The target is a DUF2281 domain-containing protein from Desulfobulbus: MTSTAKPATIINYDILEDLALFLEQYDQLTHEIQQAQVQLDSSPALDPGSPGYEKREEWRTWLHIQIQSKQKAREKLVTALRDQHIQIENLPE

The starting binder is an antibody Fv: VH: QVQLQESGPGLVKPSQTLSLTCSFSGFFSSLLDIEIGWIRQPSGKGLEWLAHIDSDDDKEYNPSLKSRLTISKDTSKNQVSLKITSVTAADTAVYFCARGNDDSGFFGSWGQGTLVTVSS VL: DIQMTQSTSSLSASVGDRVTITCRASQSVSYFLNWYQQKPGKAVKLLIYWANSLQSGVPSRFSGSGSGTDYTLTISSLQQEDFATYFCQQGYNYPYTFGQGTKLEIK

The predicted pose of the binder on its target:
């Protein structure tokens, strides 16, 4: 046994299920954000006066709100972990 | 994912109040902004949305049933309850609770459902 | 109330078939159209939301299309596990409403 061996990483078994639920929720929100962006990219803005302009702008505005709301929900999850003294690095943006 | 489980009386007599509870679990359930809806399905028939309560405790009810419905949330117990007053045989159905994401217009996770029979 | 009509209540098909299920709204629901799968003894499963967004964990053989009042769910190559009842649902206006369902059966 070397005298310079790195200490083992200790993970509390009791929080593993809660971390799995966090990741599941975080990943679901990330997926919904990505899908909202795909919807925006496939529903480009129309010229004012075009047929369907008002409904297209309504849809696009709602998608922007969804992205922002879901990004805030992800931040709440990260904050809840941090309040329990847990920090996860390299979470997807 | 958040696990949803309905709990109900199974059998209810006409004119009584039907009480249903949706329970969800997990350490972070009390910290989540949970939107819960109730949907029912009479035997051999389609699905009927009854009510939901969103993350801001705003409530929406199916207008055809609104006078008989009450939805409430107890965040400390991770529970959402639905009451239906003055039940008749027409209220016999499988009752589902389902989770929505804030203002998304869909229900991403559903419980297994609980059968309620209204019978003399 | 927005009525959702699935004109076909039952559909027979074989494994490998391309299957299309239709849904019509009594007024425009502006992409707020979702598809669910129901099997006996299992929880209802979301397949498609916002008309054409595939829910996480749902096989890519499922797809949605449509806008306004007319929407479709397509299964590109039917698998044994896809025999179930399919419901559309609008999330545009309260009360949220469902189609009556289309039961997909083995031919």
């Amino acid at each position: 046994m070397t005298s310079t061996a790195k200490p083992a990483t200790i993970i509390n078994y009791d929080i593993l299920e809660d971390l799995a639920l966090f990741l599941e929720q975080y990943d679901q929100l990330t997926h919904e954000i990505q899908q909202a962006q795909v919807q925006l990219d496939s529903s480009p803005a129309l010229d004012p006066g075009s047929p369907g302009y008002e409904k297209r702008e309504e849809w696009r505005t709602w998608l922007h709100i969804q992205i922002q709301s879901k990004q805030k929900a992800r931040e709440k999850l990260v904050t809840a972990l941090r309040d329990q003294h847990i920090q996860i690095e390299n979470l997807p943006e | 994912q958040v696990q949803l489980q309905e709990s109900g009386p199974g059998l209810v007599k006409p004119s009584q109040t039907l009480s249903l509870t949706c329970s969800f679990s997990g350490f972070f359930s009390s910290l989540l902004d949970i939107e819960i809806g109730w949907i029912r399905q009479p035997s051999g028939k389609g699905l009927e949305w009854l009510a939901h309560i969103d993350s801001d405790d705003d409530k929406e009810y199916n207008p055809s049933l609104k006078s008989r419905l009450t939805i409430s949330k107890d965040t400390s117990k991770n529970q959402v309850s639905l009451k239906i007053t003055s039940v008749t045989a027409a209220d016999t159905a499988v009752y589902f609770c389902a989770r929505g994401n804030d203002d998304s217009g869909f229900f991403g996770s559903w419980g297994q459902g609980t059968l309620v029979t209204v019978s003399s | 109330d927005i009525q959702m009509t699935q004109s076909t209540s039952s559909l027979s098909a074989s494994v490998g078939d391309r299957v299309t299920i239709t849904c019509r709204a009594s007024q425009s629901v502006s992409y707020f159209l979702n598809w669910y799968q129901q099997k006996p003894g299992k929880a209802v499963k979301l397949l498609i939301y916002w008309a054409n967004s595939l829910q996480s964990g749902v096989p890519s053989r499922f797809s949605g299309s449509g806008s306004g009042t007319d929407y479709t769910l397509t299964i590109s190559s039917l698998q044994q596990e896809d025999f179930a009842t399919y419901f559309c649902q609008q999330g545009y206006n309260y009360p949220y409403t469902f189609g009556q369902g289309t039961k997909l059966e083995i031919k």

HC and LC mark the binder's heavy and light chains, each numbered sequentially rather than by an antibody scheme. The site is helical. At the start, CDR-H1 lies against target Asp18, Leu77 and Leu81, CDR-H3 reaches target Gln25, Glu32 and Lys70, and the LC covers target His31, Gln35, Gln39, Trp59 and Trp62. All structures and binding effects here are computed and would need confirming by experiment.

## Step 1: HC 27, LC 32

What do HC Phe27 to Glu and LC Phe32 to Val do to complex formation?

Result: It is predicted to be disfavoured relative to the start. HC Phe27 rests against target Asp18 and Gln84, and LC Phe32 against target Trp59 and Trp62. The variant cannot be placed reliably, but glutamate may repel Asp18, and valine may be too short for the tryptophans.

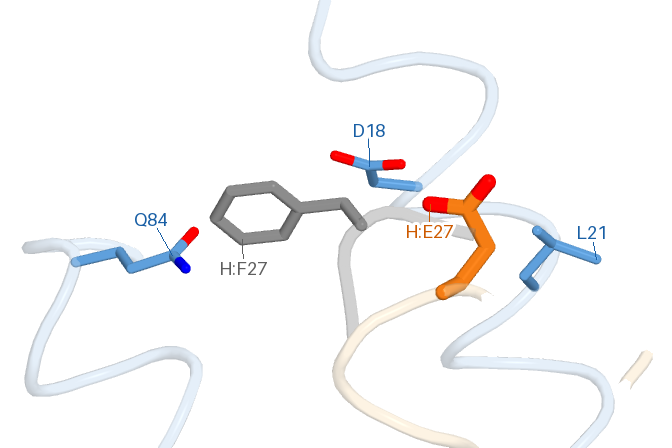
HC Phe27 to Glu, with the old side chain gray, the new one orange, and target Asp18, Leu21 and Gln84 blue. Each close-up shows one of several predicted models, with close polar atoms joined by dashes; some don't hold up in repeat predictions, and the text doesn't count them.

## Step 2: HC 103, LC 30 and 54

Do HC Asp103 to Asn, LC Ser30 to Ala and LC Leu54 to Ile leave affinity intact?

Result: No, predicted affinity drops sharply. The first two positions originally only graze the target, while LC Leu54 hydrogen-bonds to target His31 through its backbone. These contacts do not explain the loss, and the variant's placement is uncertain.

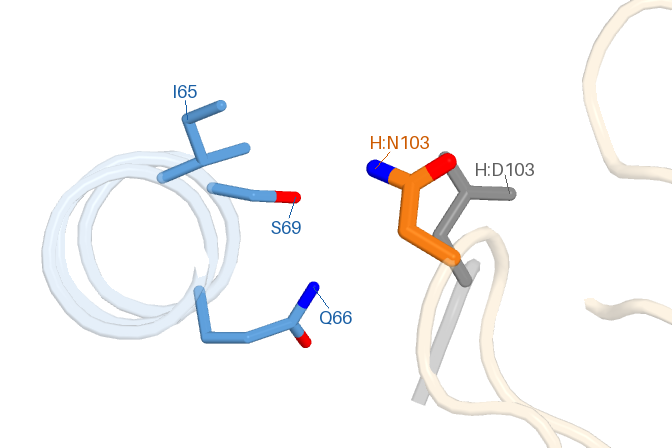
HC Asp103 to Asn beside target Ile65, Gln66 and Ser69.

## Step 3: HC 28 and 31

True or false: with HC Phe28 to Asn and HC Leu31 to Val, the binder holds less tightly than the running best?

Result: True, predicted binding is far weaker. HC Phe28 lies against target Asp18, Phe22, Ala80 and Leu81, and HC Leu31 against Ala80. No dependable structure emerges, though both substitutions plausibly remove nonpolar surface from this largely hydrophobic patch.

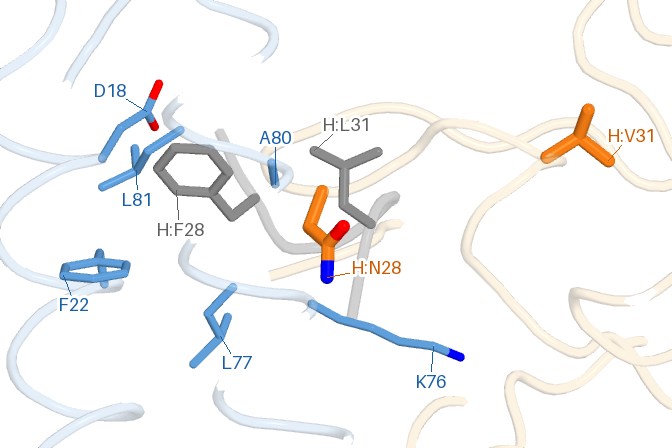
HC Phe28 to Asn and Leu31 to Val near target Phe22, Ala80 and Leu81.

## Step 4: HC 32, LC 32

After HC Leu32 to Met and LC Phe32 to Trp, does the binder attach better?

Result: No, it is predicted to attach much less well. HC Leu32 meets target Leu77, and LC Phe32 meets target Trp59 and Trp62. The new contacts are uncertain, but both replacements remain hydrophobic, suggesting that shape matters too.

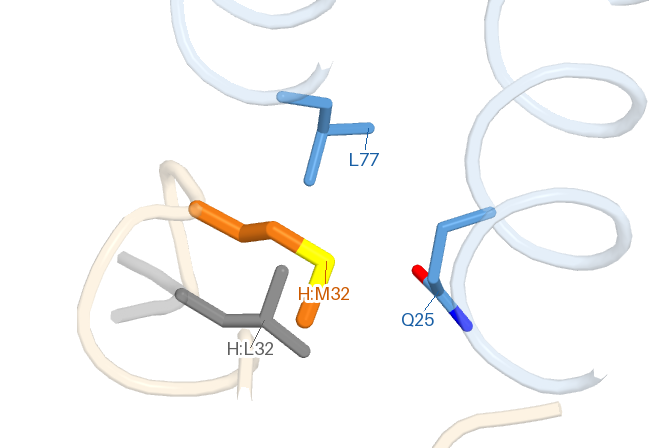
HC Leu32 to Met beside target Gln25 and Leu77.

## Step 5: HC 28 and 105

Would HC Phe28 to Leu and HC Gly105 to Lys strengthen the grip?

Result: Yes, modelled binding strengthens, and this becomes the running best. HC Leu28 keeps only the contact with target Asp18, but HC Lys105 reaches target Trp62, where glycine had no steady partner. HC Asp102 gains a salt bridge to target Lys70 as HC Asp33 loses one to target Lys76. Laying lysine's long chain against an aromatic ring may help, although neither substitution is tested alone.

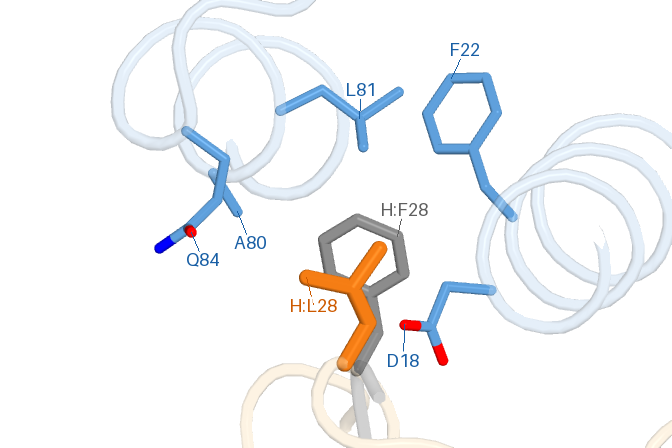
HC Phe28 to Leu among target Asp18, Phe22, Ala80 and Leu81.

## Step 6: HC 31 and 101, LC 56

Do HC Leu31 to Trp, HC Asn101 to Tyr and LC Ser56 to Ala reduce affinity?

Result: Yes, they are predicted to reduce it. HC Trp31 still touches target Ala80, and LC Ala56 still touches target His31. HC Tyr101, however, trades a hydrogen bond to target Glu32 for packing against Gln28, a possible source of the loss.

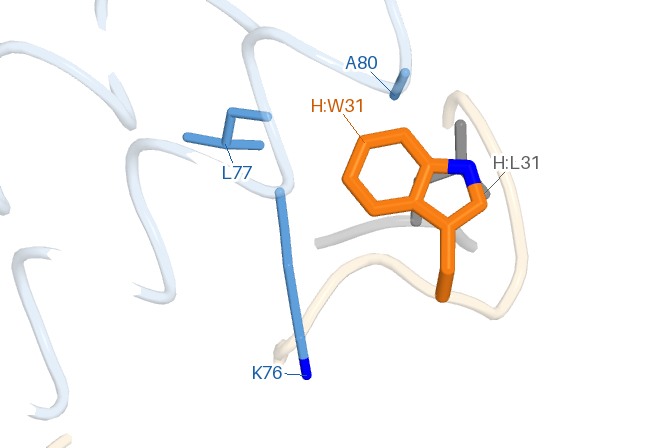
HC Leu31 to Trp near target Lys76, Leu77 and Ala80.

## Step 7: LC 52 and 53

How do LC Asn52 to Tyr and LC Ser53 to Leu affect complex formation?

Result: It is predicted to be strongly disfavoured. Both original residues hydrogen-bond to target Gln39, and LC Ser53 also to target Gln35. The variant has no trustworthy binding geometry, but small polar groups probably suit these amides better than bulky ones.

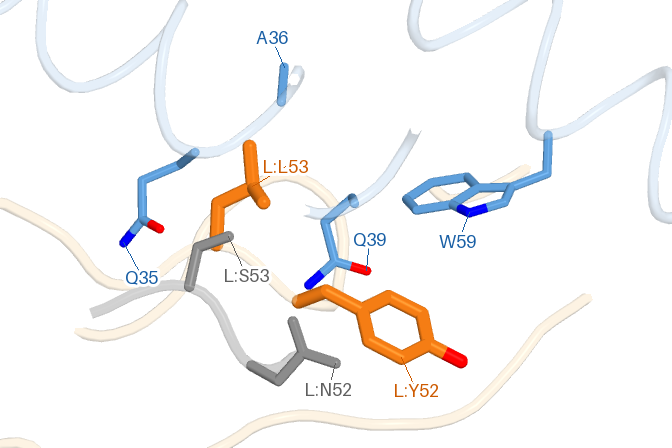
LC Asn52 to Tyr and Ser53 to Leu beside target Gln35, Gln39 and Trp59.

## Step 8: HC 28 and 99, LC 53

Does affinity stay intact after HC Leu28 to His, HC Arg99 to His and LC Ser53 to Gln?

Result: No, computed affinity drops. HC Leu28's contact with target Asp18 and HC Arg99's hydrogen bond to target Gln25 vanish, and neither histidine finds a steady partner. LC Gln53 bonds to target Gln66 instead of Gln35 and Gln39. The whole binder sits differently, so no single contact can be blamed.

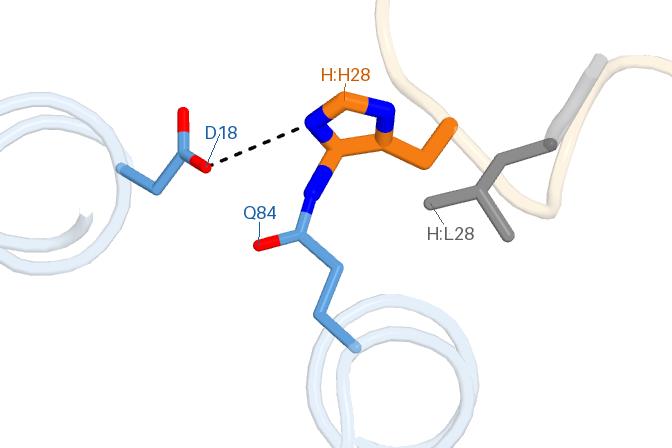
HC Leu28 to His near target Asp18 and Gln84, with the old binder laid onto the new pose.

## Step 9: HC 33, LC 56

True or false: HC Asp33 to Tyr with LC Ser56 to Asn binds less tightly than the running best?

Result: False; it is predicted to bind far more tightly, and both substitutions carry forward. HC Tyr33 meets target Ala73, where the aspartate had no steady contact, and LC Asn56 stays against target His31. HC Asn101 gains packing against target Leu29, and the backbones of HC Leu32 and Asp102 now bond to target Gln25 and Lys70, replacing a packing contact and a salt bridge. The benefit may therefore be spread across the interface.

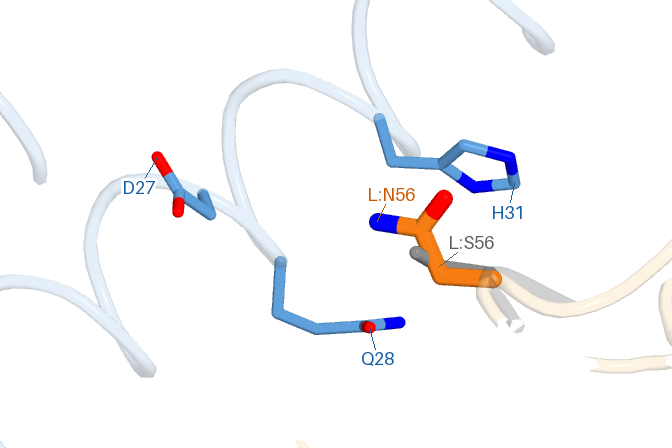
LC Ser56 to Asn beside target Asp27, Gln28 and His31.

## Step 10: HC 27 and 103

Does the binder attach better after HC Phe27 to Ser and HC Asp103 to Val?

Result: No, modelled attachment is far poorer. HC Ser27 hydrogen-bonds to target Asp18 but gives up the ring's packing against Asp18 and Gln84. HC Val103 adds a backbone bond to target Gln66, while HC Asn101 loses target Leu29. The new hydrogen bonds apparently cannot repay what is lost.

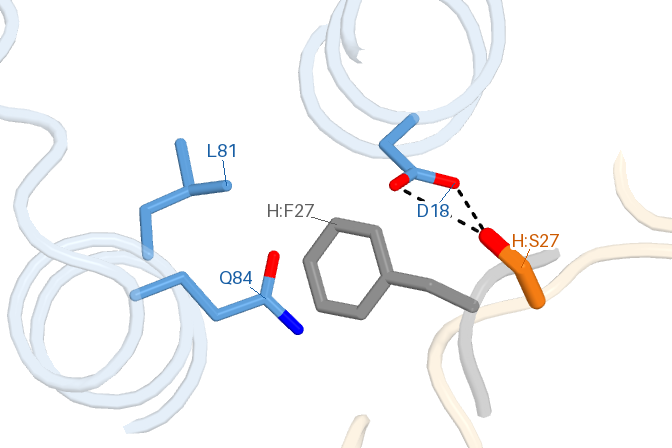
HC Phe27 to Ser near target Asp18, Leu81 and Gln84.

## Step 11: HC 31, LC 30

Would HC Leu31 to Met and LC Ser30 to Leu tighten the grip?

Result: No, the predicted grip weakens greatly. Both positions previously only brush the target. LC Leu30 now lies against target Lys55 and Glu58, while HC Met31 has no lasting contact. HC Asp102 regains its salt bridge to target Lys70 but also approaches target Glu32, where like charges may repel.

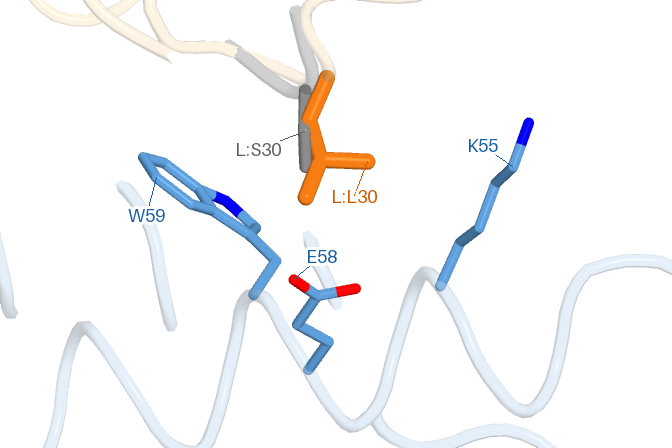
LC Ser30 to Leu beside target Lys55, Glu58 and Trp59.

## Step 12: HC 101, LC 92

Do HC Asn101 to Gln and LC Tyr92 to Lys lower affinity?

Result: Yes, predicted affinity falls steeply. HC Asn101 hydrogen-bonds to target Gln25 and Glu32, and LC Tyr92 to target Lys55. The variant's orientation is unresolved, but glutamine may overshoot those partners, and the new lysine may repel Lys55.

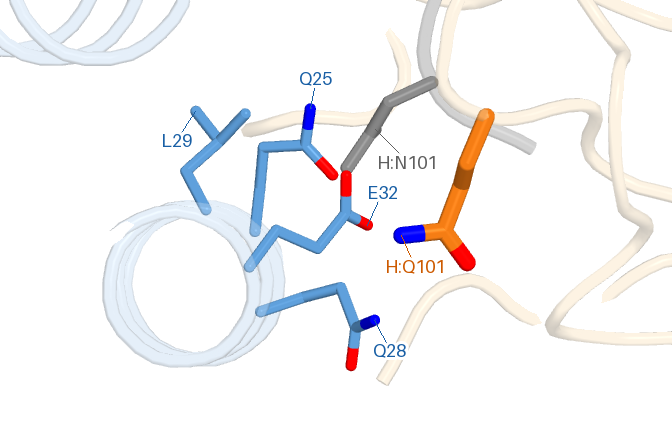
HC Asn101 to Gln near target Gln25, Leu29 and Glu32, with the variant laid onto the earlier pose.

## Step 13: HC 27 and 101

What happens to complex formation with HC Phe27 to Met and HC Asn101 to Pro?

Result: It is predicted to be heavily disfavoured. HC Met27 holds target Asp18 but loses Gln84, and HC Pro101 loses the contacts with target Gln25, Leu29 and Glu32. Proline cannot donate hydrogen bonds and restricts the backbone, which probably suits this polar spot poorly.

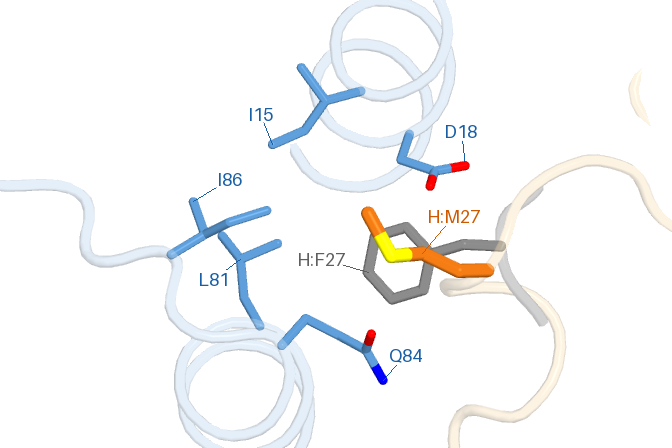
HC Phe27 to Met among target Asp18, Leu81, Gln84 and Ile86.

## Step 14: HC 33, 36 and 103

Do HC Tyr33 to Asp, HC Ile36 to Val and HC Asp103 to Gly leave affinity unchanged?

Result: No, predicted affinity increases, giving a new running best. The restored HC Asp33 keeps tyrosine's contact with target Ala73 and adds packing and a salt bridge with target Lys76. HC 36 has no steady target contact before or after, and HC 103 remains marginal. Charge pairing may contribute, as may glycine's flexibility, but the effects cannot be separated.

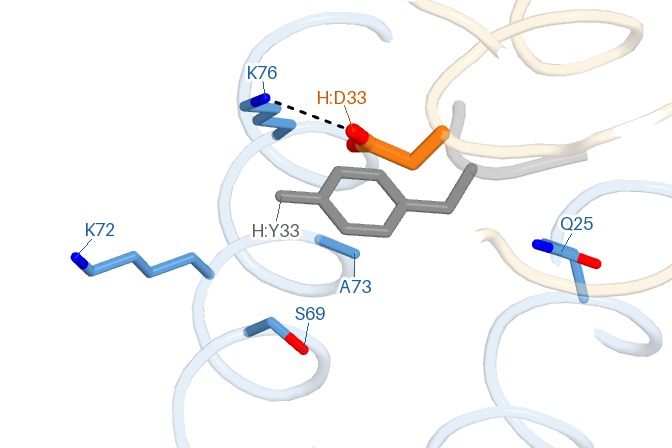
HC Tyr33 to Asp near target Lys72, Ala73 and Lys76.

## Step 15: HC 33 and 106

True or false: HC Asp33 to Tyr with HC Phe106 to Trp binds less tightly than the running best?

Result: True, it is expected to bind less tightly. HC Tyr33 covers target Ala73, Lys76 and Leu77 but forfeits the salt bridge. HC Trp106 stays against target Glu32, while HC Arg99 and Asn101 lose their hydrogen bonds to target Gln25. Since Tyr33 accompanies a large gain in step 9, its value may depend on its neighbours, or the tryptophan may be responsible.

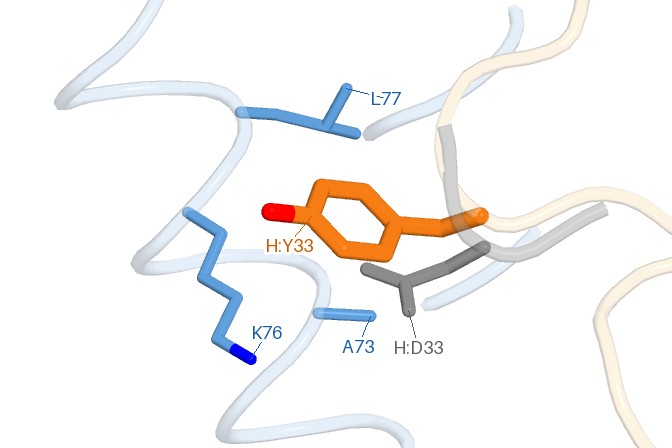
HC Asp33 to Tyr beside target Ala73, Lys76 and Leu77.

## Step 16: LC 49 and 54

After LC Tyr49 to Phe and LC Leu54 to Ile, is attachment better?

Result: No, it is predicted to be about as before, so the running best stays. Framework residue LC Phe49 still lies against target His31 and Gln35, but loses the His31 hydrogen bond and the Glu32 contact. LC Asn56 gains a bond to His31, perhaps compensating. LC Ile54 keeps its backbone bond to that histidine.

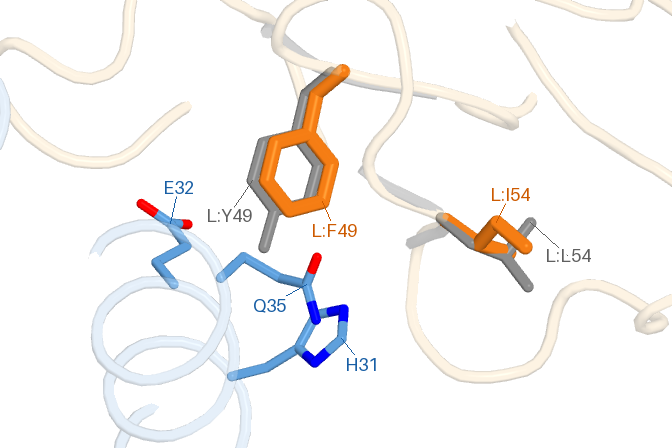
LC Tyr49 to Phe and Leu54 to Ile near target His31, Glu32 and Gln35.

## Step 17: HC 28, 32 and 105

Would HC Leu28 to Met, HC Leu32 to Phe and HC Lys105 to Thr strengthen binding?

Result: No, computed binding is much weaker. The binder shifts: HC 28 moves from target Leu81 to Leu21, HC 32 keeps target Leu77 but loses Lys76, and HC 105 remains on target Trp62. HC Phe27 loses target Gln84, and HC Asp102 nears the like-charged target Glu32. The altered shapes may unseat neighbouring residues.

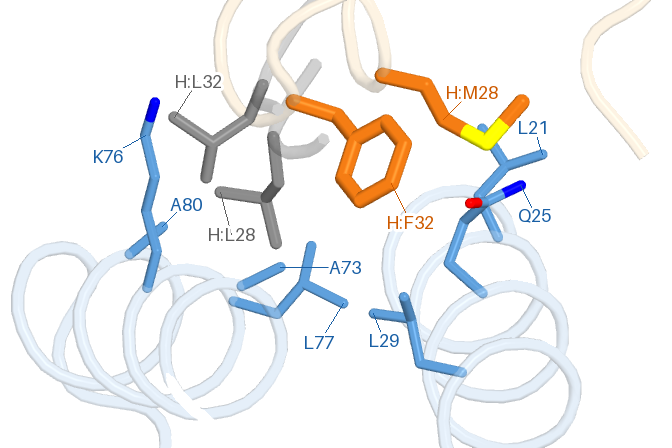
HC Leu28 to Met and Leu32 to Phe among target Leu21, Lys76 and Leu77.

## Step 18: HC 28, 101 and 104

Do HC Leu28 to Phe, HC Asn101 to Gln and HC Ser104 to Thr reduce affinity?

Result: Yes, a reduction is predicted. HC Phe28 touches target Ala80 as well as Leu81, but HC Phe27 loses target Gln84 and its backbone bond to Asp18. HC Gln101 keeps target Leu29 without bonding to Gln25 or Glu32, and HC Thr104 bonds to target Lys70 but no longer Glu32. Even conservative substitutions seem to disturb this polar network.

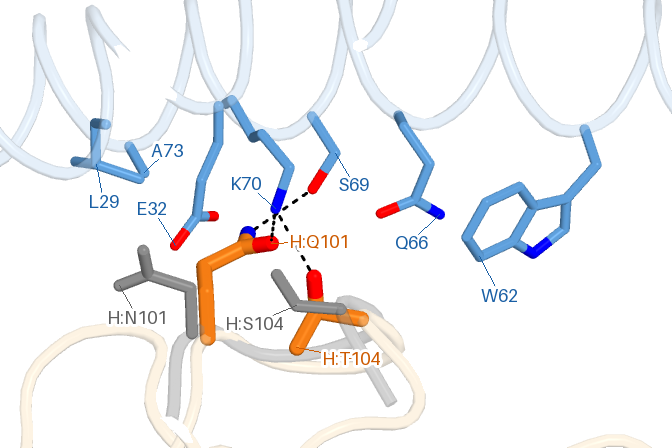
HC Asn101 to Gln and Ser104 to Thr near target Leu29, Glu32 and Lys70.

## What this target wants

The best design overall comes from step 14: VH: QVQLQESGPGLVKPSQTLSLTCSFSGFLSSLLDIEVGWIRQPSGKGLEWLAHIDSDDDKEYNPSLKSRLTISKDTSKNQVSLKITSVTAADTAVYFCARGNDGSKFFGSWGQGTLVTVSS VL: DIQMTQSTSSLSASVGDRVTITCRASQSVSYFLNWYQQKPGKAVKLLIYWANSLQNGVPSRFSGSGSGTDYTLTISSLQQEDFATYFCQQGYNYPYTFGQGTKLEIK

It carries HC Phe28 to Leu, Ile36 to Val, Asp103 to Gly and Gly105 to Lys, plus LC Ser56 to Asn. Its interface is modelled with confidence, and its predicted binding is far better than the start's.

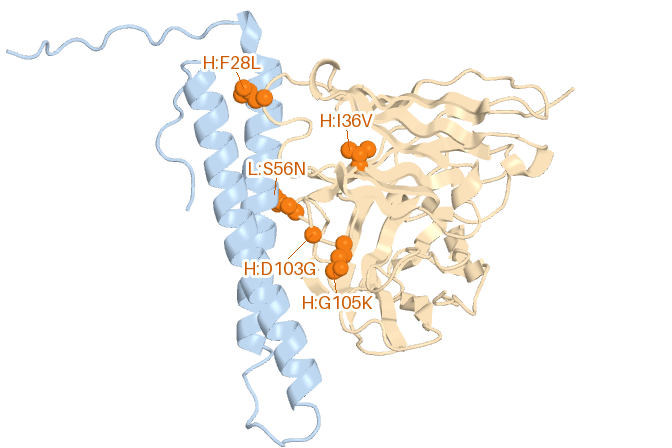
The final complex, with the target pale blue, the binder pale orange and side chains that differ from the start as orange spheres.

Because the substitutions come in groups, preferences at single positions are inferences. In CDR-H1, the predictions favour HC Phe27 against target Asp18 and Gln84, and leucines at HC 28 and 32 against target Leu81 and Leu77. Aspartate at HC 33 pairs with target Lys76, though tyrosine can also fit.

In CDR-H3, they favour HC Arg99 and the short polar HC Asn101 and Ser104, which together bond to target Gln25, Glu32 and Lys70, with HC Lys105 against target Trp62. On the LC, the favoured design keeps aromatics at 31, 32 and 50 around target Trp59 and Trp62, a ring at 49 and asparagine at 56 beside target His31, and small polar residues at 52 and 53 facing target Gln39.

The predictions discourage replacing HC Phe27 or Asn101, resizing LC Phe32, adding bulk at LC 52 and 53, and bringing like charges together.